A nanobody against an SCP2 domain-containing protein

The surface covered by this nanobody lay on an SCP2 domain-containing protein from a Gemmatimonadota bacterium. It combined a largely hydrophobic patch of helices, charged residues along its edges, and loops near both ends of the chain. All structures and changes in binding described here were computed, not measured.

Target sequence, possibly one domain of the protein: MLQVLSLRGLLEAIAPELTERLRKAKQATGEIGLRVRGETVGLAWDGERLTVGEGKGDWVEIGQDGVMKMVLGLVPVEQVVEGEREDVAMLRAAFPVQGTATGVWG

Starting nanobody: EVQLVESGGGLVQAGGSLRLFCAASGFTLSSYLIAWLRQAPGKRREWVALILSNGGTFYADSVKDRFTISRDNAKNTVSLQMNSLKPEDTAIYFCARRDEDYQLLWGQGTQVTVSS

In silico complex, binder last:
């Protein structure tokens, strides 16, 4: 039924897809937390599997609207992560931009 | 051929209700994350609601508790029940899925106009 937004639940549901993208990209191992409306969820990539957890390490702040844009591939990750971040390579690999991303309407 | 077709839009008075439908052909909706997006004149397209393949649902703050996304697997449709409509809900509404190449596919949209 109606579900209160759960960042963890969202990420867990798409984790298999994210794992496949990170494998194909041969993404370097790492961890990053996502913080959305006070909830922090950790993504840990060990080279084979992406694990969704509590997010006890470094993290980036994203608004709820931003996280949905990222998940839907509407904008580059850099546009929705707060602050100036150069360390979002894992997120960029996990959440690629859709090819017509800039909102050109017909 | 893969297509999404939105329907159910129309003119409604503020406080009223409307139900939108997204019909899919060429693929099974329940295998995909399906989102409703909307775009008002002069504004950027914004997300409204989404439903995951496992049935989980998420809503933008502006529509939470007023809109309900649901899926009818037998009809291969996703719907958006919109209650307590406000003039600011006036927009073209699109349903969308993401394909295996991460391209966003959406239909032509259906117009919703809420008069005060």
């Amino acid at each position: 039924m109606l579900q209160v937004l759960s960042l963890r639940g969202l990420l867990e549901a798409i984790a298999p897809e994210l794992t496949e993208r990170l494998r194909k990209a041969k993404q370097a191992t790492g961890e990053i937390g996502l913080r959305v409306r006070g909830e922090t969820v950790g993504l840990a990539w060990d080279g084979e599997r992406l694990t969704v957890g509590e997010g006890k390490g470094d993290w980036v702040e994203i608004g709820q609207d931003g996280v949905m844009k990222m998940v839907l591939g509407l904008v580059p990750v850099e546009q929705v992560v707060e602050g100036e971040r150069e360390d979002v390579a894992m997120l960029r690999a996990a959440f690629p931009v859709q090819g017509t991303a800039t909102g050109v309407w017909g | 051929e893969v297509q999404l077709v939105e329907s159910g839009g129309g003119l409604v008075q503020a406080g009223g209700s409307l139900r939108l439908f997204c019909a899919a052909s060429g693929f099974t909706l329940s295998s995909y994350l399906i989102a409703w997006l909307r775009q008002a004149p002069g504004k950027r397209r914004e997300w409204v609601a989404l439903i995951l393949s496992n049935g989980g649902t998420f809503y933008a703050d502006s529509v939470k508790d007023r809109f309900t996304i649901s899926r009818d697997n037998a009809k291969n449709t996703v719907s958006l029940q919109m209650n307590s409509l406000k003039p600011e809900d006036t927009a073209i509404y699109f349903c969308a899925r993401r394909d295996e190449d991460y391209q966003l596919l959406w239909g032509q949209g259906t117009q919703v106009t809420v008069s005060s």

Residues are numbered sequentially along each chain, not by an antibody scheme. Initially, the binder's CDR2 lay against target Gln3, Leu5, Leu10 and Met68, and its CDR3 reached target Glu17, Arg21 and Gln98. Framework Trp47 covered target Met68 and Leu72. Each candidate carried mutations in the binder and was compared with the parent, the best design up to that point.

The first candidate combined Ala35Gly in CDR1 with Leu52Glu in CDR2, and predicted affinity decreased sharply. In the parent, Ala35 rested on target Leu72 and Leu52 on target Leu10. The candidate could not be placed reliably on the target. Losing a methyl group and putting a charge beside a leucine could each have harmed hydrophobic packing, and the parent was kept.

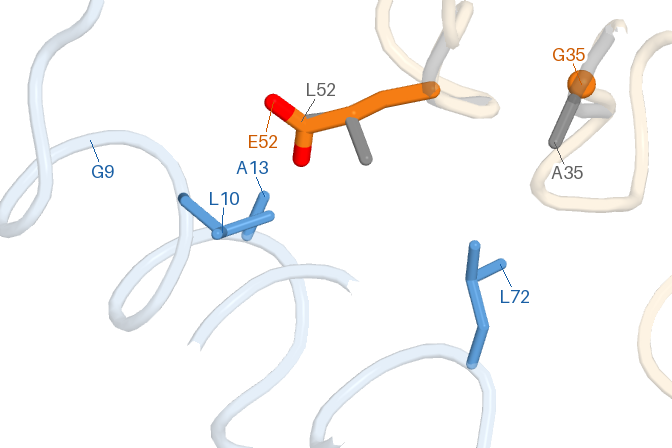
Leu52Glu and Ala35Gly laid onto the parent's pose near target Leu10 and Leu72, with old side chains gray, new ones orange and target residues blue. The close-ups each come from a single predicted structure, whose polar contacts are dashed; the description keeps to bonds found in a majority of the models.

Asn54Gly with Thr57Ile, both in CDR2, had a positive predicted effect. Position 54 only grazed the target before and after. Thr57 had hydrogen-bonded to the backbone of target Gln3, whereas Ile57 packed against target Leu2 and Val4 and made backbone-to-backbone hydrogen bonds with Gln3 and Leu5. Such strand-like pairing suits a β-branched, hydrophobic residue, although Gly54 may also have helped the loop settle. This candidate became the parent.

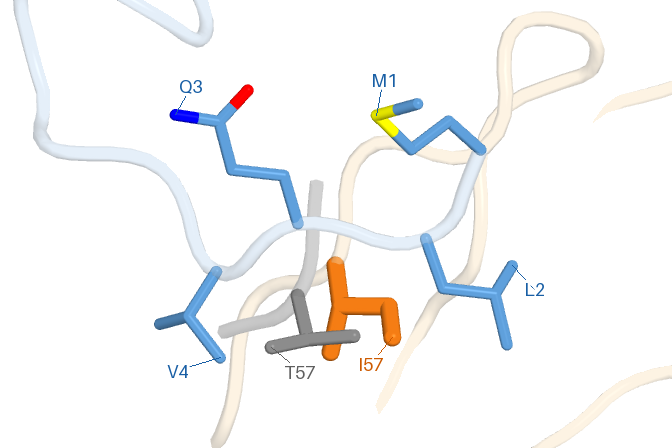
Thr57Ile beside target Met1, Leu2, Gln3 and Val4.

With Phe58Asn in CDR2 and Gln103Arg in CDR3, predicted affinity decreased. Phe58 had covered target Leu5, Leu10 and Met68, but the smaller, polar Asn58 only brushed Leu5 and Met68. Arg103 gained a backbone hydrogen bond to target Gln98, which Gln103 had scarcely reached. Lost aromatic packing was one possible cost, but the two mutations were not separated.

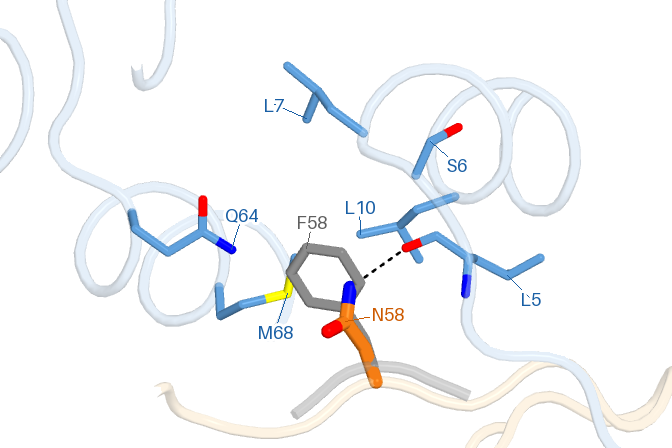
Phe58Asn near target Leu5, Leu10 and Met68.

The predicted effect of Gly56Ala in CDR2 with Glu100Phe in CDR3 was negative. Phe100 lay against target Glu17, where Glu100 had only skimmed Arg21, and Ala56 lost the glycine's light contact with target Gln3 and Leu5. The binder also shifted, and Ile57 lost both backbone hydrogen bonds and its contact with target Val4. That disruption probably outweighed the new contact.

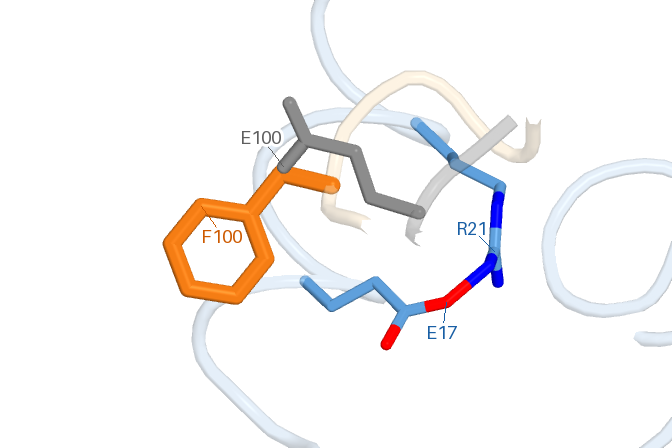
Glu100Phe beside target Glu17 and Arg21.

Predicted affinity decreased when Gly55Asp was paired with the reversion Ile57Thr. Gly55 and Ile57 had both hydrogen-bonded to the backbone of the target's N-terminal segment, and neither replacement held a steady contact. Binder Leu50 also left target Met68, and binder Leu104 left target Gln98. Aspartate may have disfavored a turn available to glycine, while threonine offered less hydrophobic surface.

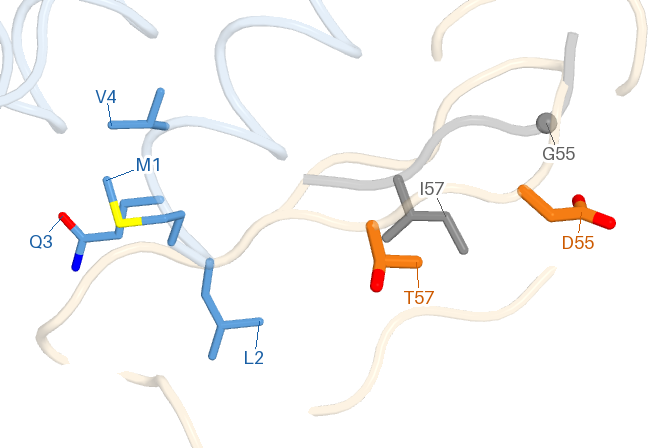
Ile57Thr and Gly55Asp near target Leu2, Gln3 and Val4.

Phe58Asn returned alongside Leu50Asn, also in CDR2, and predicted affinity increased. Asn50 stayed against target Met68, as the leucine had. Asn58 gave up the ring's packing on target Leu5 and Leu10, but kept Met68 and hydrogen-bonded to the Leu5 backbone. Binder Tyr59 gained contact with target Val4, while binder Leu52 loosened from target Leu10. The value of Asn58 therefore seemed to depend on its accompanying mutation. Both asparagines were carried forward.

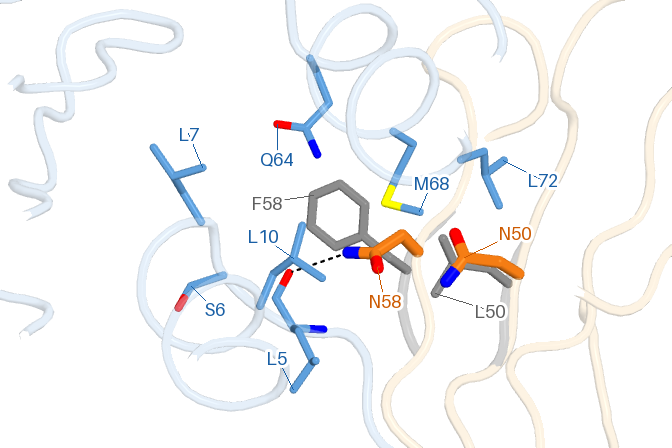
Phe58Asn and Leu50Asn near target Leu5, Leu10 and Met68.

Arg98Lys alone, in CDR3, left predicted affinity essentially unchanged. Both side chains formed a salt bridge with target Glu17, touched Leu72 and sat near the like charge of Arg21. Lysine replaced a hydrogen bond to the target's Val71 backbone with packing on that residue. The conserved charge plausibly explained the neutral result, and the parent stayed.

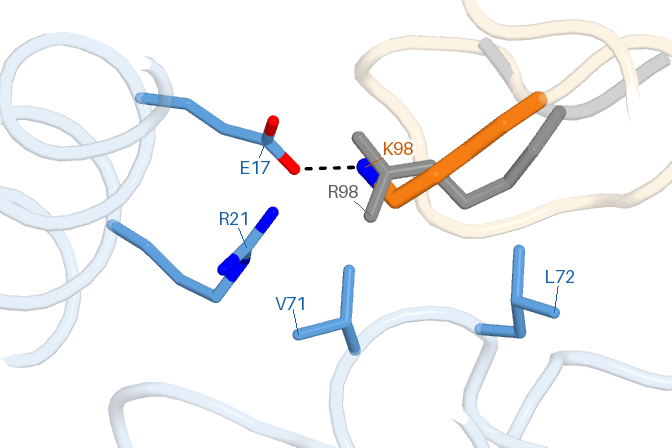
Arg98Lys among target Glu17, Arg21, Val71 and Leu72.

When Arg98Lys was combined with Gln103Arg, the predicted effect was negative. Lys98 kept the salt bridge to target Glu17 but lacked the Val71 hydrogen bond and the Leu72 contact. Arg103 lay on target Trp105, where Gln103 had merely brushed Gln98. Since Arg98Lys alone was neutral, Arg103 was the likely liability, though its own contact did not show why.

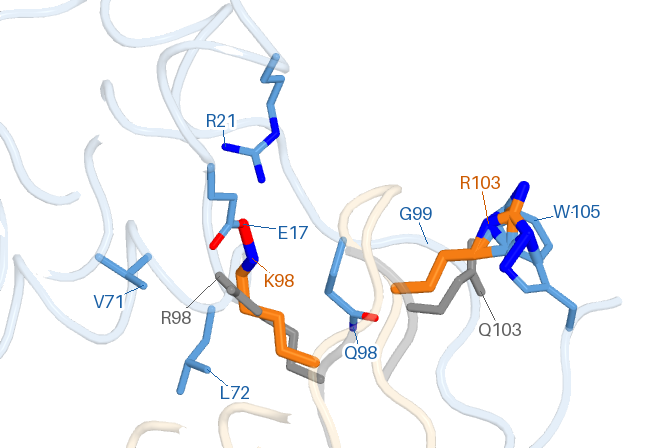
Arg98Lys and Gln103Arg with target Glu17, Val71, Gln98 and Trp105.

Pairing Arg98Lys with Ile34Ser in CDR1 increased predicted affinity. Neither residue at position 34 made steady contact with the target. Lys98 kept arginine's bonds to target Glu17 and Val71 and added a hydrogen bond to Gln98. Binder Tyr32 and Tyr102 now packed on target Glu17, with Tyr32 also hydrogen-bonding to it, although some packing on target Leu72 and Val4 was lost. Given the neutral result for Lys98 alone, Ser34 probably helped indirectly, perhaps by letting the loops reposition. This became the new parent.

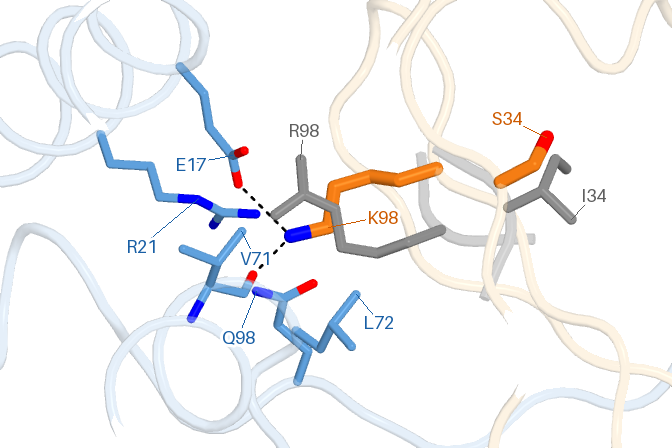
Arg98Lys and Ile34Ser, with target Glu17, Val71 and Gln98.

Tyr32Lys in CDR1 had a negative predicted effect. The tyrosine had both packed against target Glu17 and hydrogen-bonded to it, whereas the lysine found no lasting partner. A complementary charge was apparently no substitute for a well-placed ring and hydroxyl.

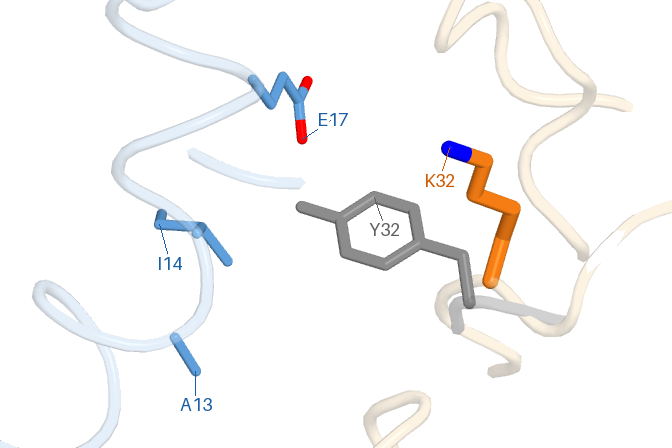
Tyr32Lys near target Ala13, Ile14 and Glu17.

Two reversions together, Ile57Thr and Lys98Arg, produced a large decrease in predicted affinity. Thr57 kept the backbone pairing and the contact with target Leu2. Arg98 kept the salt bridge but lost lysine's packing on target Glu17 and its hydrogen bond to Gln98, and binder Tyr32 came away from Glu17 too. The bulkier arginine may have disturbed this cluster, but a contribution from Thr57 could not be excluded.

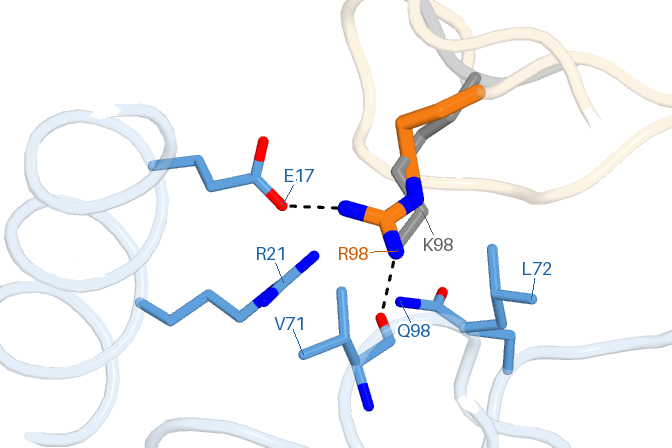
Lys98Arg among target Glu17, Arg21, Val71 and Gln98.

For Leu52Ala alone, the predicted effect was strongly negative. Leu52 had only lightly touched target Leu5, Leu10, Ala13 and Ile14, yet with alanine no dependable binding pose emerged. Even loosely fitted hydrophobic bulk seemed to matter over this patch.

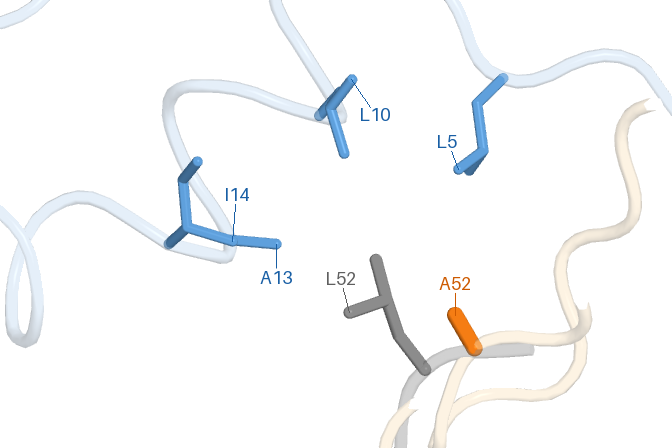
Leu52Ala facing target Leu5, Leu10, Ala13 and Ile14.

Predicted affinity decreased steeply with Leu52Thr and Asn58Val. The shorter Thr52 packed only on target Ala13. Val58, lacking an amide side chain, lost the hydrogen bond to the target's Leu5 backbone and made only glancing contacts. Binder Tyr32 also lost its hold on target Glu17, so the damage apparently spread beyond CDR2.

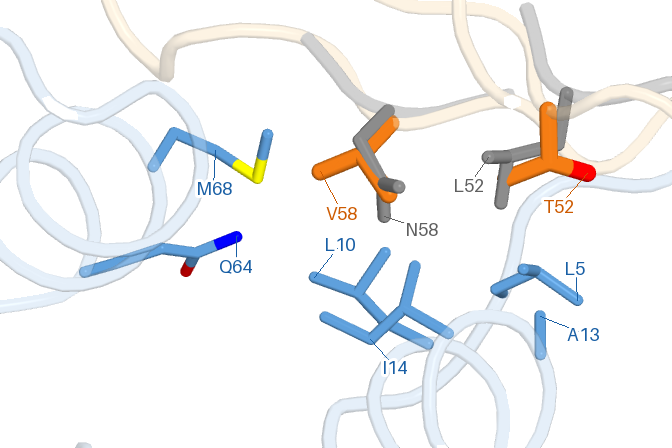
Asn58Val and Leu52Thr near target Leu5, Leu10, Ala13 and Met68.

Tyr32Ser with Leu104Phe in CDR3 had a large negative predicted effect. In the parent, Tyr32 engaged target Glu17 and Leu104 rested on target Leu72, but the candidate's position on the target was too uncertain to assign contacts. Serine may have been too short to reach, or phenylalanine too large to fit.

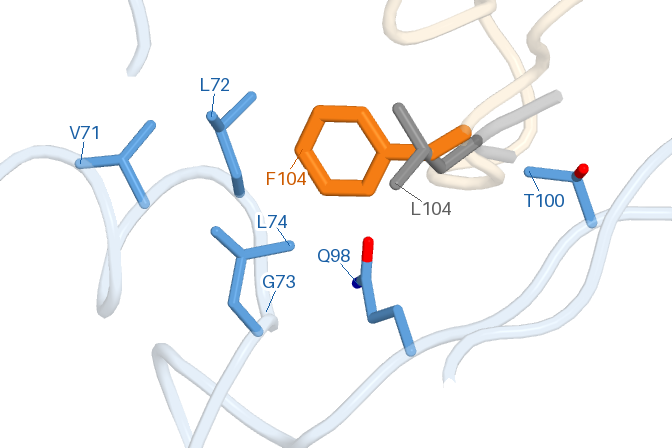
Leu104Phe near target Val71, Leu72, Leu74 and Gln98.

The neighboring CDR1 mutations Tyr32Trp and Leu33Phe decreased predicted affinity greatly. Trp32 still packed on target Glu17 but lost the hydrogen bond. Phe33 kept the leucine's contact with target Leu72 and added Met68, while binder Asp61 left target Gln64. The missing hydroxyl or crowding by two larger rings could have been responsible.

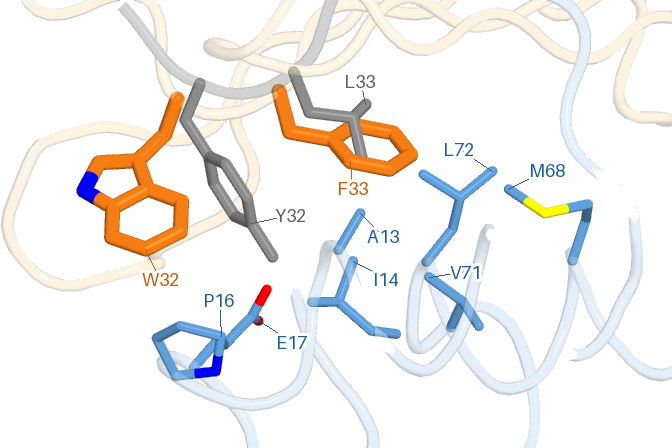
Leu33Phe and Tyr32Trp near target Glu17, Met68 and Leu72.

Asn50Asp gave a negative predicted effect. Both residues lay against target Met68, but binder Asn58 lost its hydrogen bond to the target's Leu5 backbone. New contacts from binder Leu104 and Trp106 to target Gly99 did not compensate. As the shape hardly changed, the likely cost was a charge beside a hydrophobic methionine.

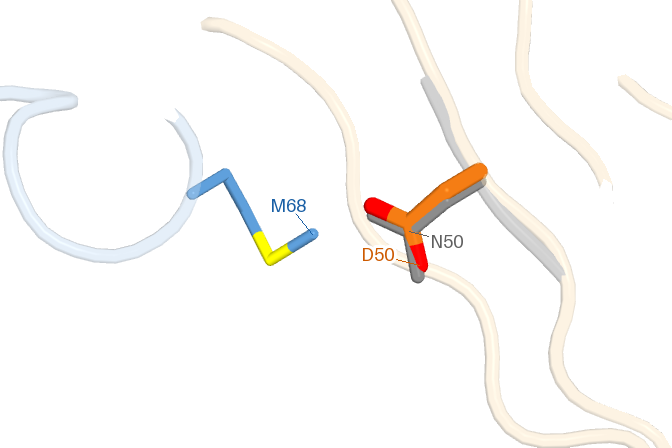
Asn50Asp beside target Met68.

With Gly56Val and Tyr102Phe, predicted affinity decreased by a wide margin. In CDR3, Phe102 reproduced the tyrosine's contacts with target Glu17, Glu20 and Arg21. Val56 lost the glycine's light contact with target Gln3 and Leu5, and the hydrogen bond from binder Asn58 to target Leu5 disappeared. As with Gly56Ala, a side chain here may have distorted CDR2, although neither mutation at position 56 was tested alone.

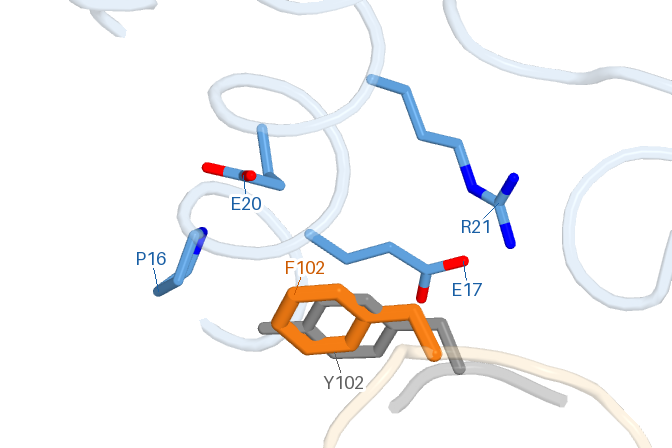
Tyr102Phe beside target Pro16, Glu17, Glu20 and Arg21.

Leu52Phe increased predicted affinity. Where leucine had only skimmed target Leu5, Leu10, Ala13 and Ile14, phenylalanine packed against all four. Binder Leu33, Ala35 and Asn58 also gained packing on target Met68, Leu72 and Leu10, respectively. The larger ring appeared to fill the hydrophobic patch that alanine had left uncovered, and the mutation was kept.

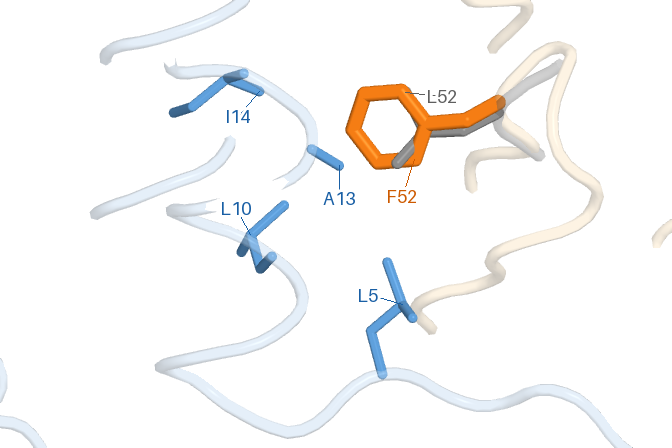
Leu52Phe facing target Leu5, Leu10, Ala13 and Ile14.

This candidate was the best overall, with a confidently modelled interface and predicted affinity far above that of the starting nanobody. It carried Ile34Ser, Leu50Asn, Leu52Phe, Asn54Gly, Thr57Ile, Phe58Asn and Arg98Lys.

Final nanobody: EVQLVESGGGLVQAGGSLRLFCAASGFTLSSYLSAWLRQAPGKRREWVANIFSGGGINYADSVKDRFTISRDNAKNTVSLQMNSLKPEDTAIYFCARKDEDYQLLWGQGTQVTVSS

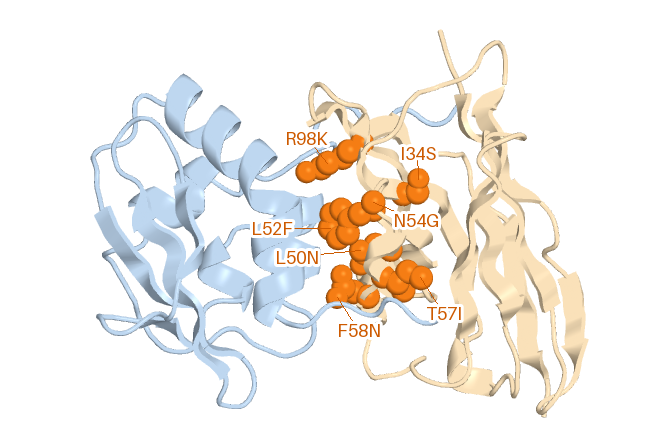
The final complex, with the target pale blue, the binder pale orange and side chains that differ from the start shown as orange spheres.

The predictions favored a large hydrophobic side chain at binder position 52, best supplied by phenylalanine, over target Leu5, Leu10, Ala13 and Ile14. They also favored backbone pairing with target Gln3 and Leu5, made by binder Ile57 and Asn58 in a loop with glycines at 54 to 56, though these residues were only changed in combinations. Target Met68 and Leu72 were best served by uncharged neighbors: binder Leu33, Ala35, Trp47 and Asn50. Around target Glu17, the preferred arrangement was binder Tyr32 for its ring and hydroxyl, Lys98 for the salt bridge and Tyr102 for packing, with Ser34 in indirect support. Framework contacts, including binder Asp61 with target Arg37 and binder Trp106 with target Trp105, completed the interface but were never tested by mutation.

The predictions argued against shrinking position 52, putting an acid against the hydrophobic surface, replacing Tyr32 or introducing arginine at 103. More tentatively, they disfavored side chains at 55 or 56, and extra bulk that came at the expense of the hydrogen bonds to the target's Glu17 and N-terminal backbone.